The target is a PTS EIIB type-4 domain-containing protein from Enterococcaceae, possibly represented here by a single domain. EIIB domains pass phosphate to incoming sugars in the bacterial phosphotransferase system.

Target sequence: MPVKLIRVDHRLIHGQVGFTWTKFLQANCILIASDAIMEDPLKMTAMKMATPNGVKLVMKNIEDSTKALNSGVTDKYSLLILCESVEDVYRLTQQVPSLKEVNLGGMKDAANRKQVSKSVHLSQQDIALIKEMDQAGITLTIQMVPDEQAINVNKLI

Starting 88-residue minibinder: MIEEVLDEVRSLAKLARYKFLAAMAYNLEYGDDDLKELRIEILDLNKDEKKEVKRIYKKVLGFSDSERKRVFKIILPEVDYVIEDFDD

Folding the sequences together gives this model.
């Protein structure tokens, strides 16, 4: 069972949005790949609370996530991967060659970010990394929920 | 008062305390002031536990951000949760 989706979402697993994607994908496992979350017990608790019943939650920094994905230990799961940022997903895709599709979910406004859709705000660094991933053959789409039409982010930057 | 709330949280059964703490974490991280997420999390508790958890949580929602963080930081080490890993 391969990776079903890689999603970037500032809030990671939150409310019914996280639940909606796990049900749509028939995922039985979520990997949160984040250096920041491993330093944040408050956020780790929130993610555990937001994880649907019957779905396994694994949280790892980027290096350990890469090792797990490349080792094949994840192959028996129907896996949803969540990252907090474009930089994190860039690091992941650079080290795990099989990851060719990235979904961009909610990305909150902050200093030095440009709004590119209703819910997606990107910094200049984010845009540069997105263009680099696109040139490497990685498809990046904006889609907040499964019922929405996916939009290639490069049409908006 | 924070000390009264701490005593009330400590009086909850272990599972109820975990669910209370998880709901607090979600509120602190994302700013939700709605009981919606709490109600989902406590569905498997008995009627008296649901009522007590909701009562205590409403008190916490009335606290300042710093007071809520203090309650969370004091109680978190008293609750044991398992970080899961992939099976071989």
């Amino acid at each position: 069972m391969p990776v079903k989706l890689i999603r970037v979402d500032h809030r990671l697993i939150h409310g019914q949005v996280g639940f909606t994607w796990t049900k749509f994908l028939q995922a039985n496992c979520i990997l949160i790949a984040s250096d920041a979350i491993m330093e944040d017990p408050l956020k780790m608790t929130a993610m555990k609370m937001a994880t649907p019943n019957g779905v396994k939650l694994v949280m790892k920094n980027i290096e350990d996530s890469t090792k797990a994905l490349n080792s094949g230990v994840t192959d028996k799961y129907s896996l949803l991967i969540l990252c907090e940022s474009v930089e994190d997903v860039y690091r992941l895709t650079q080290q795990v060659p099989s990851l060719k599709e990235v979904n961009l979910g909610g990305m909150k406004d902050a200093a030095n970010r440009k709004q590119v859709s209703k819910s997606v705000h990107l910094s200049q660094q984010d845009i540069a990394l997105i263009k680099e991933m696109d040139q490497a053959g990685i498809t990046l789409t904006i889609q907040m929920v499964p019922d929405e039409q996916a939009i290639n982010v490069n049409k908006l930057i | 008062m924070i000390e009264e709330v701490l005593d009330e949280v400590r009086s909850l059964a272990k599972l109820a305390r975990y669910k209370f703490l998880a709901a607090m974490a979600y509120n602190l991280e994302y700013g939700d002031d709605d009981l919606k997420e709490l109600r989902i999390e406590i569905l498997d508790l008995n009627k008296d536990e649901k009522k007590e958890v909701k009562r205590i949580y409403k008190k916490v929602l009335g606290f300042s951000d710093s007071e809520r963080k203090r309650v969370f930081k004091i109680i978190l080490p008293e609750v044991d949760y398992v970080i899961e890993d992939f099976d071989d």

The site centres on the target's Leu42–Ala50 helix, flanked by the Arg11–Thr20 segment and a partly hydrophobic patch around Val58 and Tyr77. All structures and binding effects described here are computed from modelled interfaces, and none is measured. Each candidate carries one or more replacements in the template, the best binder so far, which stays unchanged unless stated otherwise.

## Candidate 1

Binder Ala25, in helix 2, rests against target Leu42 and Ala46. Carrying p.Ala25Tyr, the binder is predicted to attach far more firmly, and this becomes the template. Tyrosine keeps both neighbours, probably covering more of their nonpolar surface than a methyl group can. Elsewhere, binder Leu15 reaches target Asn53, and binder Lys19 hydrogen-bonds to the target backbone at Ala50 and Thr51.

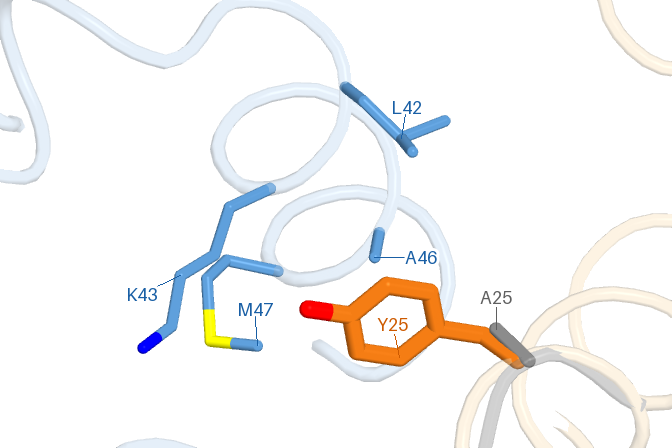
The p.Ala25Tyr replacement near target Leu42 and Ala46, with the old binder overlaid on the new pose (old side chain gray, new orange, target blue). Only one of the repeated predictions is pictured each time, with dashes for its possible hydrogen bonds; the text goes by what most predictions agree on, which may be fewer bonds.

## Candidate 2

This candidate combines p.Leu6Lys, p.Tyr25Ala, p.Tyr26Asp and p.Ile40Leu. Leu6 has no steady partner, Tyr25 covers target Leu42 and Ala46, Tyr26 meets target His14 and hydrogen-bonds to the Ile13 backbone, and Ile40 touches target Gly15. In the model, the set seems strongly unfavorable to binding. Ala25 only grazes Ala46, Asp26 trades the tyrosine's contacts for a salt bridge with target Arg11, Leu40 still meets Gly15, and Lys6 stays unengaged. Undoing the earlier gain at position 25 probably contributes, although the effects are not separated.

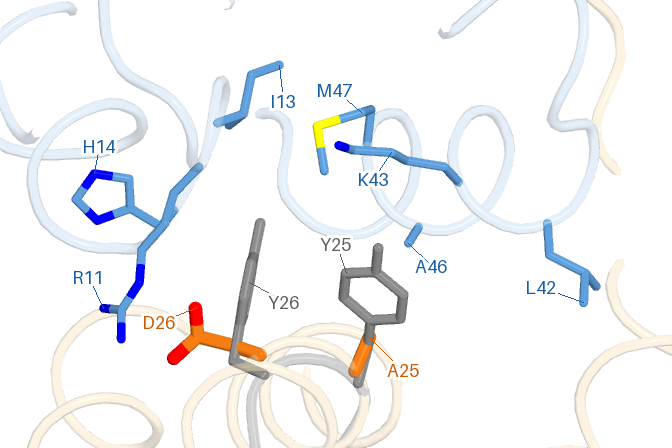
The p.Tyr26Asp and p.Tyr25Ala replacements with target Arg11, His14, Leu42 and Ala46.

## Candidate 3

In a binder loop, p.Asp44Val replaces an aspartate that brushes target Pro52 and Asn53. Set against the template, the variant's predicted binding is inferior. Valine finds no steady partner. This exposed position may prefer a polar group, but the contacts do not clearly explain the loss.

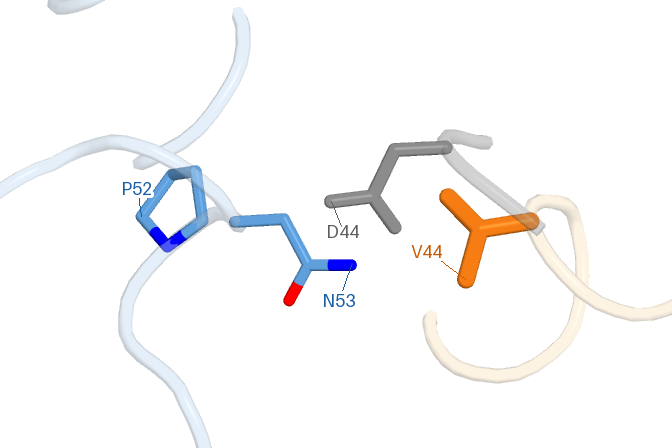
The p.Asp44Val replacement beside target Pro52 and Asn53.

## Candidate 4

Here p.Ile40His, p.Leu43Arg, p.Leu76Asp and p.Glu84Val come together. On the target, Ile40 touches Gly15, Leu43 touches Phe19, and Leu76 lies against Leu42, Thr45 and Met49, while Glu84 meets Lys56 and hydrogen-bonds to the Leu57 backbone. The computed annotation is strongly affinity-reducing. No reliable pose emerges, so new contacts cannot be read. Placing aspartate among Leu76's largely nonpolar partners is one plausible cause.

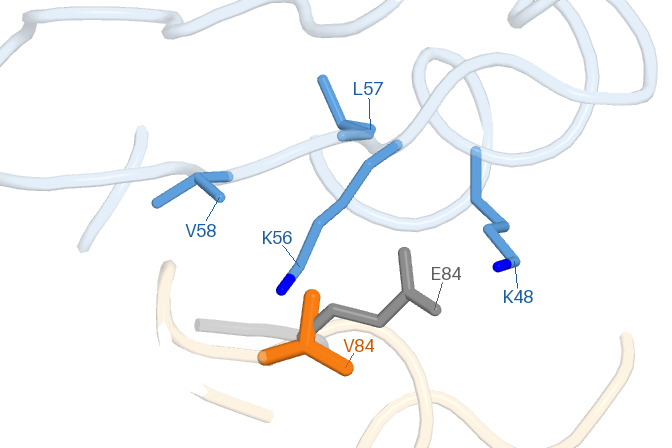
The p.Glu84Val replacement with target Lys48, Lys56, Leu57 and Val58.

## Candidate 5

The p.Tyr18Ala replacement removes a helix 2 ring that leans on target Met49. It is expected to leave the binder about as able to bind. Alanine still touches Met49, and binder Asp44 now meets target Phe19, so the tyrosine ring appears dispensable.

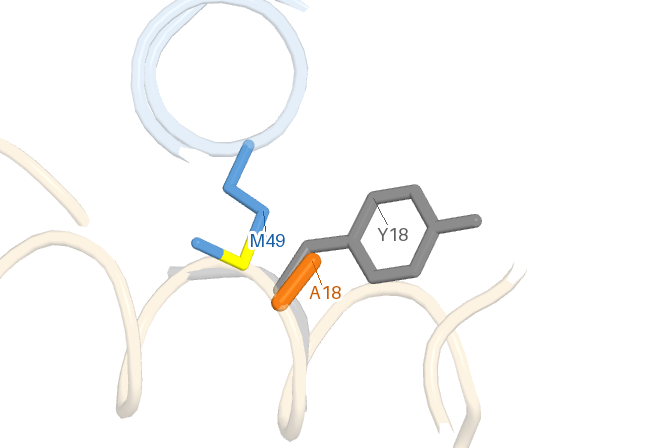
The p.Tyr18Ala replacement beside target Met49.

## Candidate 6

Binder Ala22, also in helix 2, sits against target Met49 and Ala50. With p.Ala22Val, the binder is predicted to attach less firmly. Valine keeps these partners and binder Tyr26 gains contact with target Arg11, but the Leu15 and Lys19 contacts acquired in candidate 1 disappear. The branched side chain probably keeps the helices from seating as closely.

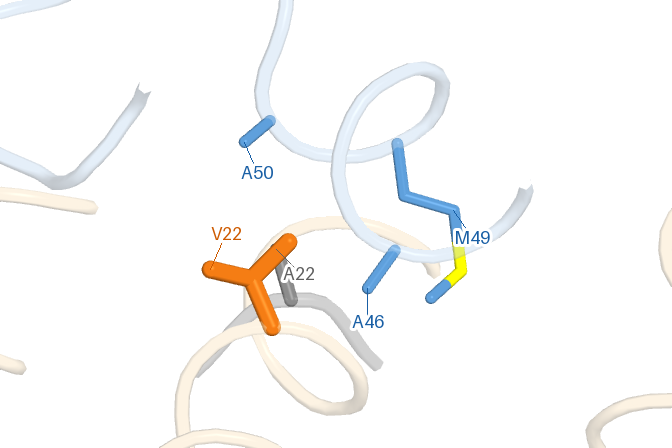
The p.Ala22Val replacement facing target Ala46, Met49 and Ala50.

## Candidate 7

The p.Asp32Glu replacement lengthens a loop residue that forms a salt bridge with target Arg11. In the template, it seems inconsequential for predicted binding. Glutamate keeps the bridge and also lies along the arginine, suggesting that either acid reaches this flexible partner.

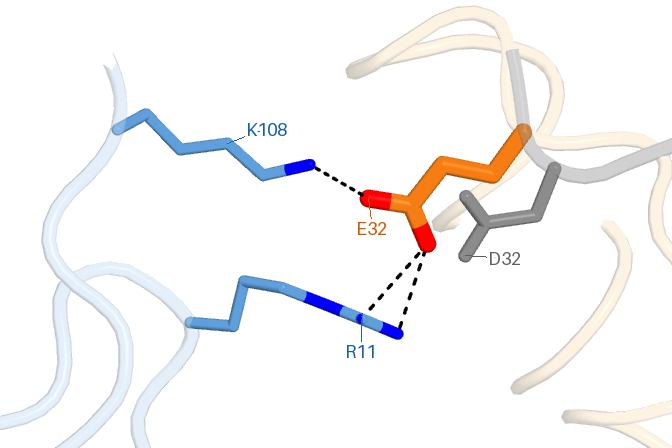
The p.Asp32Glu replacement with target Arg11 and Lys108.

## Candidate 8

In the binder's tail, p.Glu84Asp shortens the residue touching target Lys56 and bonding to the Leu57 backbone. Its modelled binding is essentially indistinguishable from the template's. Aspartate loses the hydrogen bond but forms a salt bridge with Lys56, which may compensate.

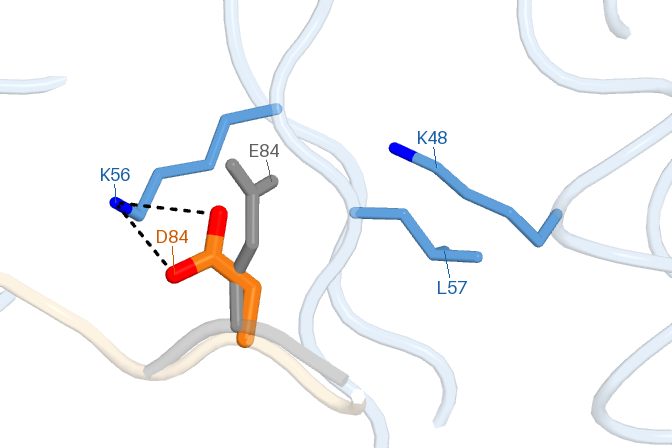
The p.Glu84Asp replacement among target Lys48, Lys56 and Leu57.

## Candidate 9

Binder Leu43, a loop residue against target Phe19, undergoes p.Leu43Tyr. The predicted annotation is affinity-neutral. Tyrosine keeps the same partner, and pairing the aromatic rings apparently offers little beyond leucine's contact.

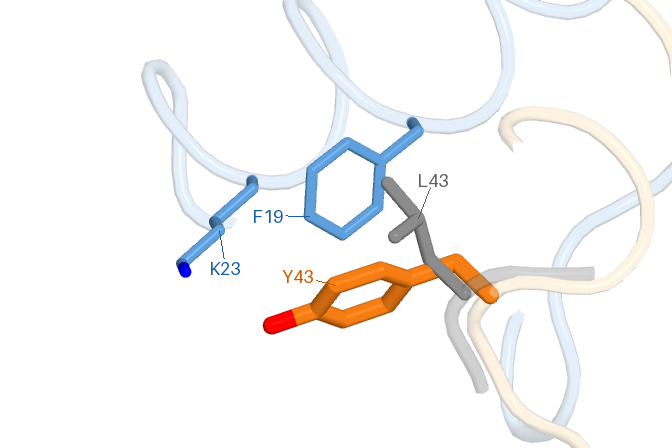
The p.Leu43Tyr replacement near target Phe19 and Lys23.

## Candidate 10

The p.Asp85Glu replacement alters a tail residue whose backbone hydrogen-bonds to target Lys56 and whose side chain forms a salt bridge with target Lys60. The variant is expected to bind about as well as the template. Both interactions persist, as suits an exchange that preserves charge.

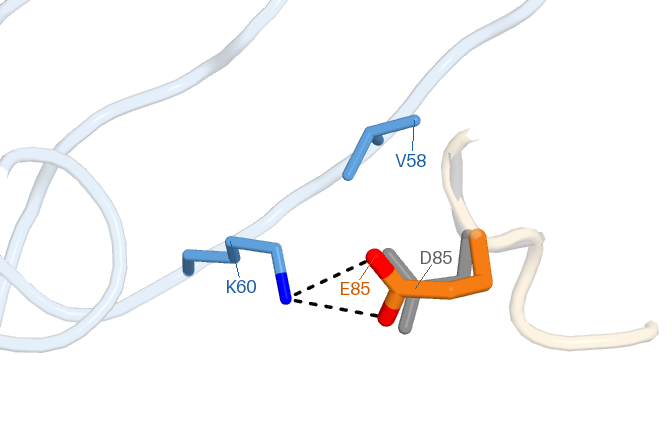
The p.Asp85Glu replacement near target Val58 and Lys60.

## Candidate 11

This candidate joins p.Ala22Val, p.Leu43Met, p.Tyr81Arg and p.Phe86Glu. On the target, Ala22 touches Met49 and Ala50, Leu43 touches Phe19, Tyr81 touches Lys48, and Phe86 nestles in the patch that includes Leu31, Val58, Val73 and Tyr77. Carrying these replacements, the binder is predicted to attach less firmly.

The pose shifts, Met43 moves to target Gln16, and neither Arg81 nor Glu86 holds a steady contact. A carboxylate is probably ill suited to the phenylalanine's hydrophobic surroundings. However, Val22 is already detrimental alone and the same Leu15 and Lys19 contacts vanish here, so the cost of losing Phe86 remains unknown.

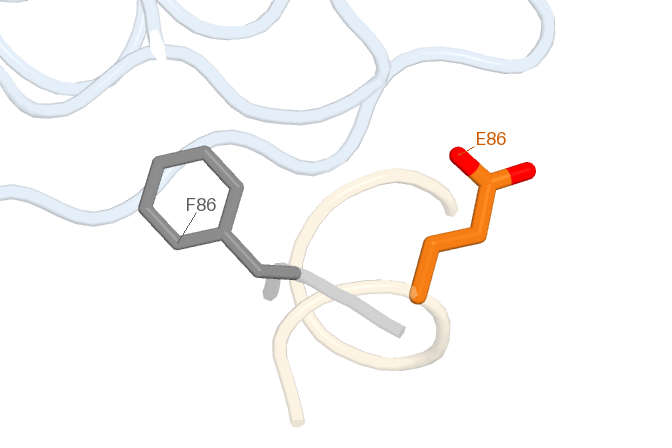
The p.Phe86Glu replacement, with the old binder overlaid on the new pose and no target residue near enough to draw.

## Candidate 12

In helix 3, p.Glu41Leu replaces a glutamate that hydrogen-bonds to the backbone of target Gly15. The replacement seems favorable to predicted binding and enters the template. Leucine lies against both Gly15 and target Ala50, residues small enough to leave room for it. Burying nonpolar surface here probably outweighs losing the glutamate's hydrogen bond and that from binder Lys19 to Ala50.

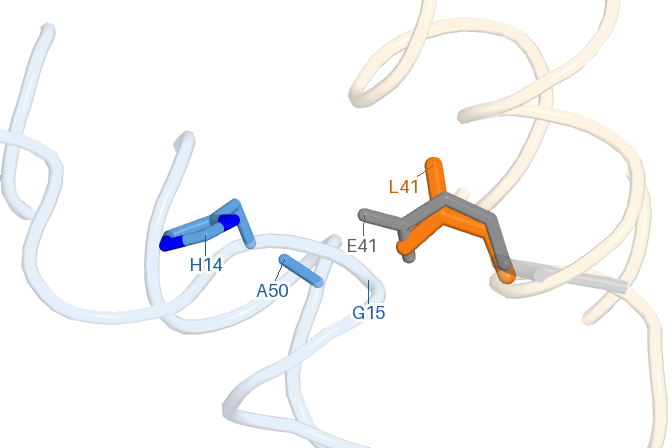
The p.Glu41Leu replacement among target His14, Gly15 and Ala50.

## Candidate 13

The p.Asp85Lys replacement reverses the charge of the residue paired with target Lys60 and bonded through its backbone to target Lys56. Set against the template, its computed binding is about equal. The salt bridge disappears while the backbone bond survives. Since aspartate, glutamate and lysine all serve, the bridge probably contributes little.

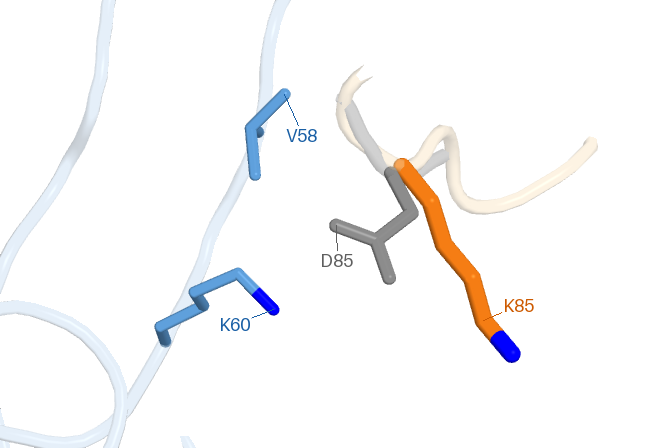
The p.Asp85Lys replacement near target Val58 and Lys60.

## Candidate 14

Here p.Tyr18Trp, p.Ile40Leu, p.Leu43Gln and p.Asp85Glu are combined. The old residues respectively contact target Met49, Gly15, Phe19, and Lys56 with Lys60. The predicted annotation is affinity-enhancing, and the whole set passes into the template.

Trp18 extends to target Lys48 and Leu40 to target Gln16, each keeping its earlier partner. Gln43 and Glu85 preserve their predecessors' contacts, and binder Tyr26 gains target Met47. Broader packing may explain the improvement, but no single replacement can be credited, and Glu85 alone was neutral.

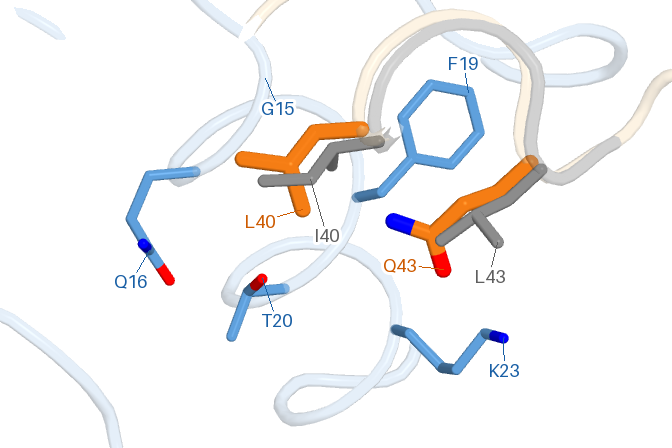
The p.Ile40Leu and p.Leu43Gln replacements near target Gly15, Gln16 and Phe19.

## Candidate 15

This candidate carries p.Tyr25Leu, p.Val79Pro, p.Tyr81Leu and p.Glu84Leu. On the target, Tyr25 covers Leu42, Lys43 and Ala46, Val79 touches Met49, and Tyr81 meets Thr45 and Lys48. Glu84 forms a salt bridge with Lys48, touches Lys56 and bonds to the Leu57 backbone. The variant is expected to be far less able to bind.

Leu25 no longer reaches Lys43, Pro79 disengages, Leu81 only skims its partners, and Leu84 retains just the Lys56 contact. The decline probably reflects thinner coverage of the target helix and lost polar bonds, in unknown proportions.

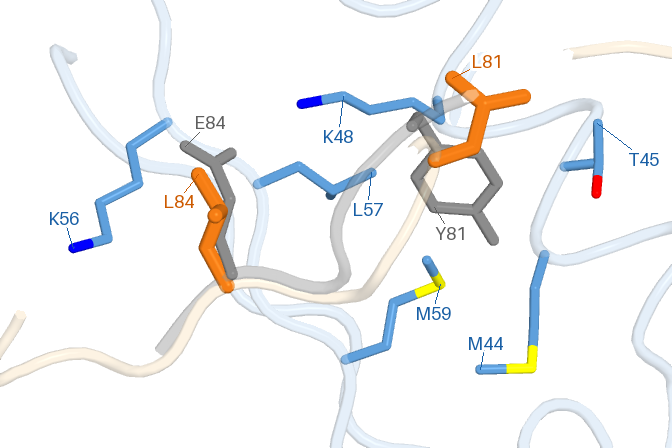
The p.Glu84Leu and p.Tyr81Leu replacements near target Thr45, Lys48, Lys56 and Leu57.

## Candidate 16

The p.Val79Thr replacement introduces a hydroxyl at a loop position touching target Met49. Carrying it, the binder is predicted to attach with about equal firmness. Threonine keeps the contact, probably because its shape resembles valine's. Nearby, binder Tyr81 gains Met49 as binder Leu76 moves from it to target Thr45.

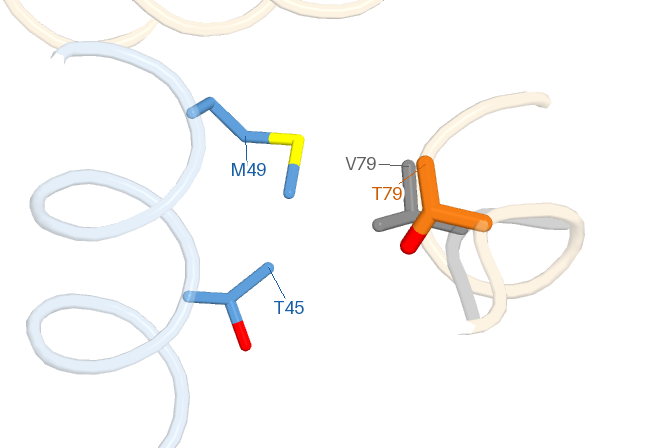
The p.Val79Thr replacement near target Thr45 and Met49.

## Candidate 17

In helix 5, p.Lys69Leu changes a residue with no steady target partner. It seems inconsequential for modelled binding. Leucine also stays clear of the target, so its hydrophobicity presumably adds nothing to the interface.

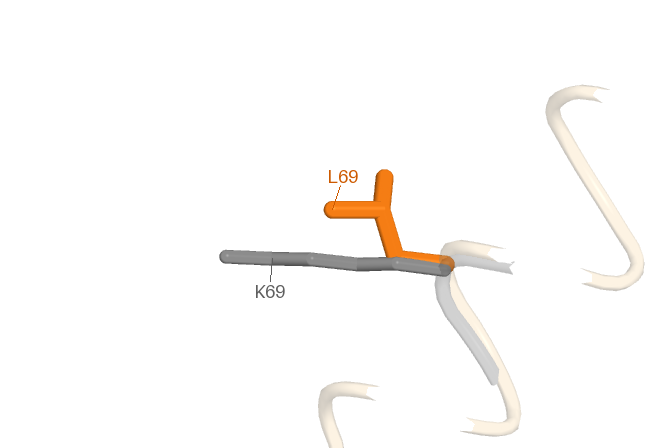
The p.Lys69Leu replacement, with no target residue near enough to draw.

## The resulting binder

The best design overall is candidate 14, which carries p.Tyr18Trp, p.Ala25Tyr, p.Ile40Leu, p.Glu41Leu, p.Leu43Gln and p.Asp85Glu. Its interface is confidently modelled, and its predicted binding far exceeds that of the starting design.

Final sequence: MIEEVLDEVRSLAKLARWKFLAAMYYNLEYGDDDLKELRLLIQDLNKDEKKEVKRIYKKVLGFSDSERKRVFKIILPEVDYVIEEFDD

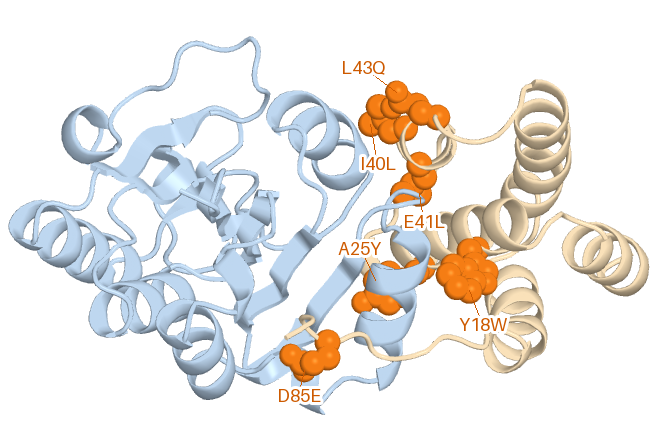
The final complex, with the target pale blue, the binder pale orange and side chains differing from the start as orange spheres.

The predictions favor close, largely nonpolar coverage of the target's Leu42–Ala50 helix. The clearest preferences on the binder are a large aromatic at 25, a small residue at 22, and leucine at 41, against target Gly15 and Ala50. Trp18, Leu40 and Gln43 are supported only as a group. Tyr26, Leu76, Tyr81 and Phe86 make substantial contacts and appear worth retaining, although none was varied alone.

At the edges, the models accept either acid at binder positions 32 and 84, facing target Arg11 and Lys56, either charge at 85, and valine or threonine at 79. They disfavor valine at 22 or 44, and combinations that shrink the interface aromatics or put charges into hydrophobic contacts.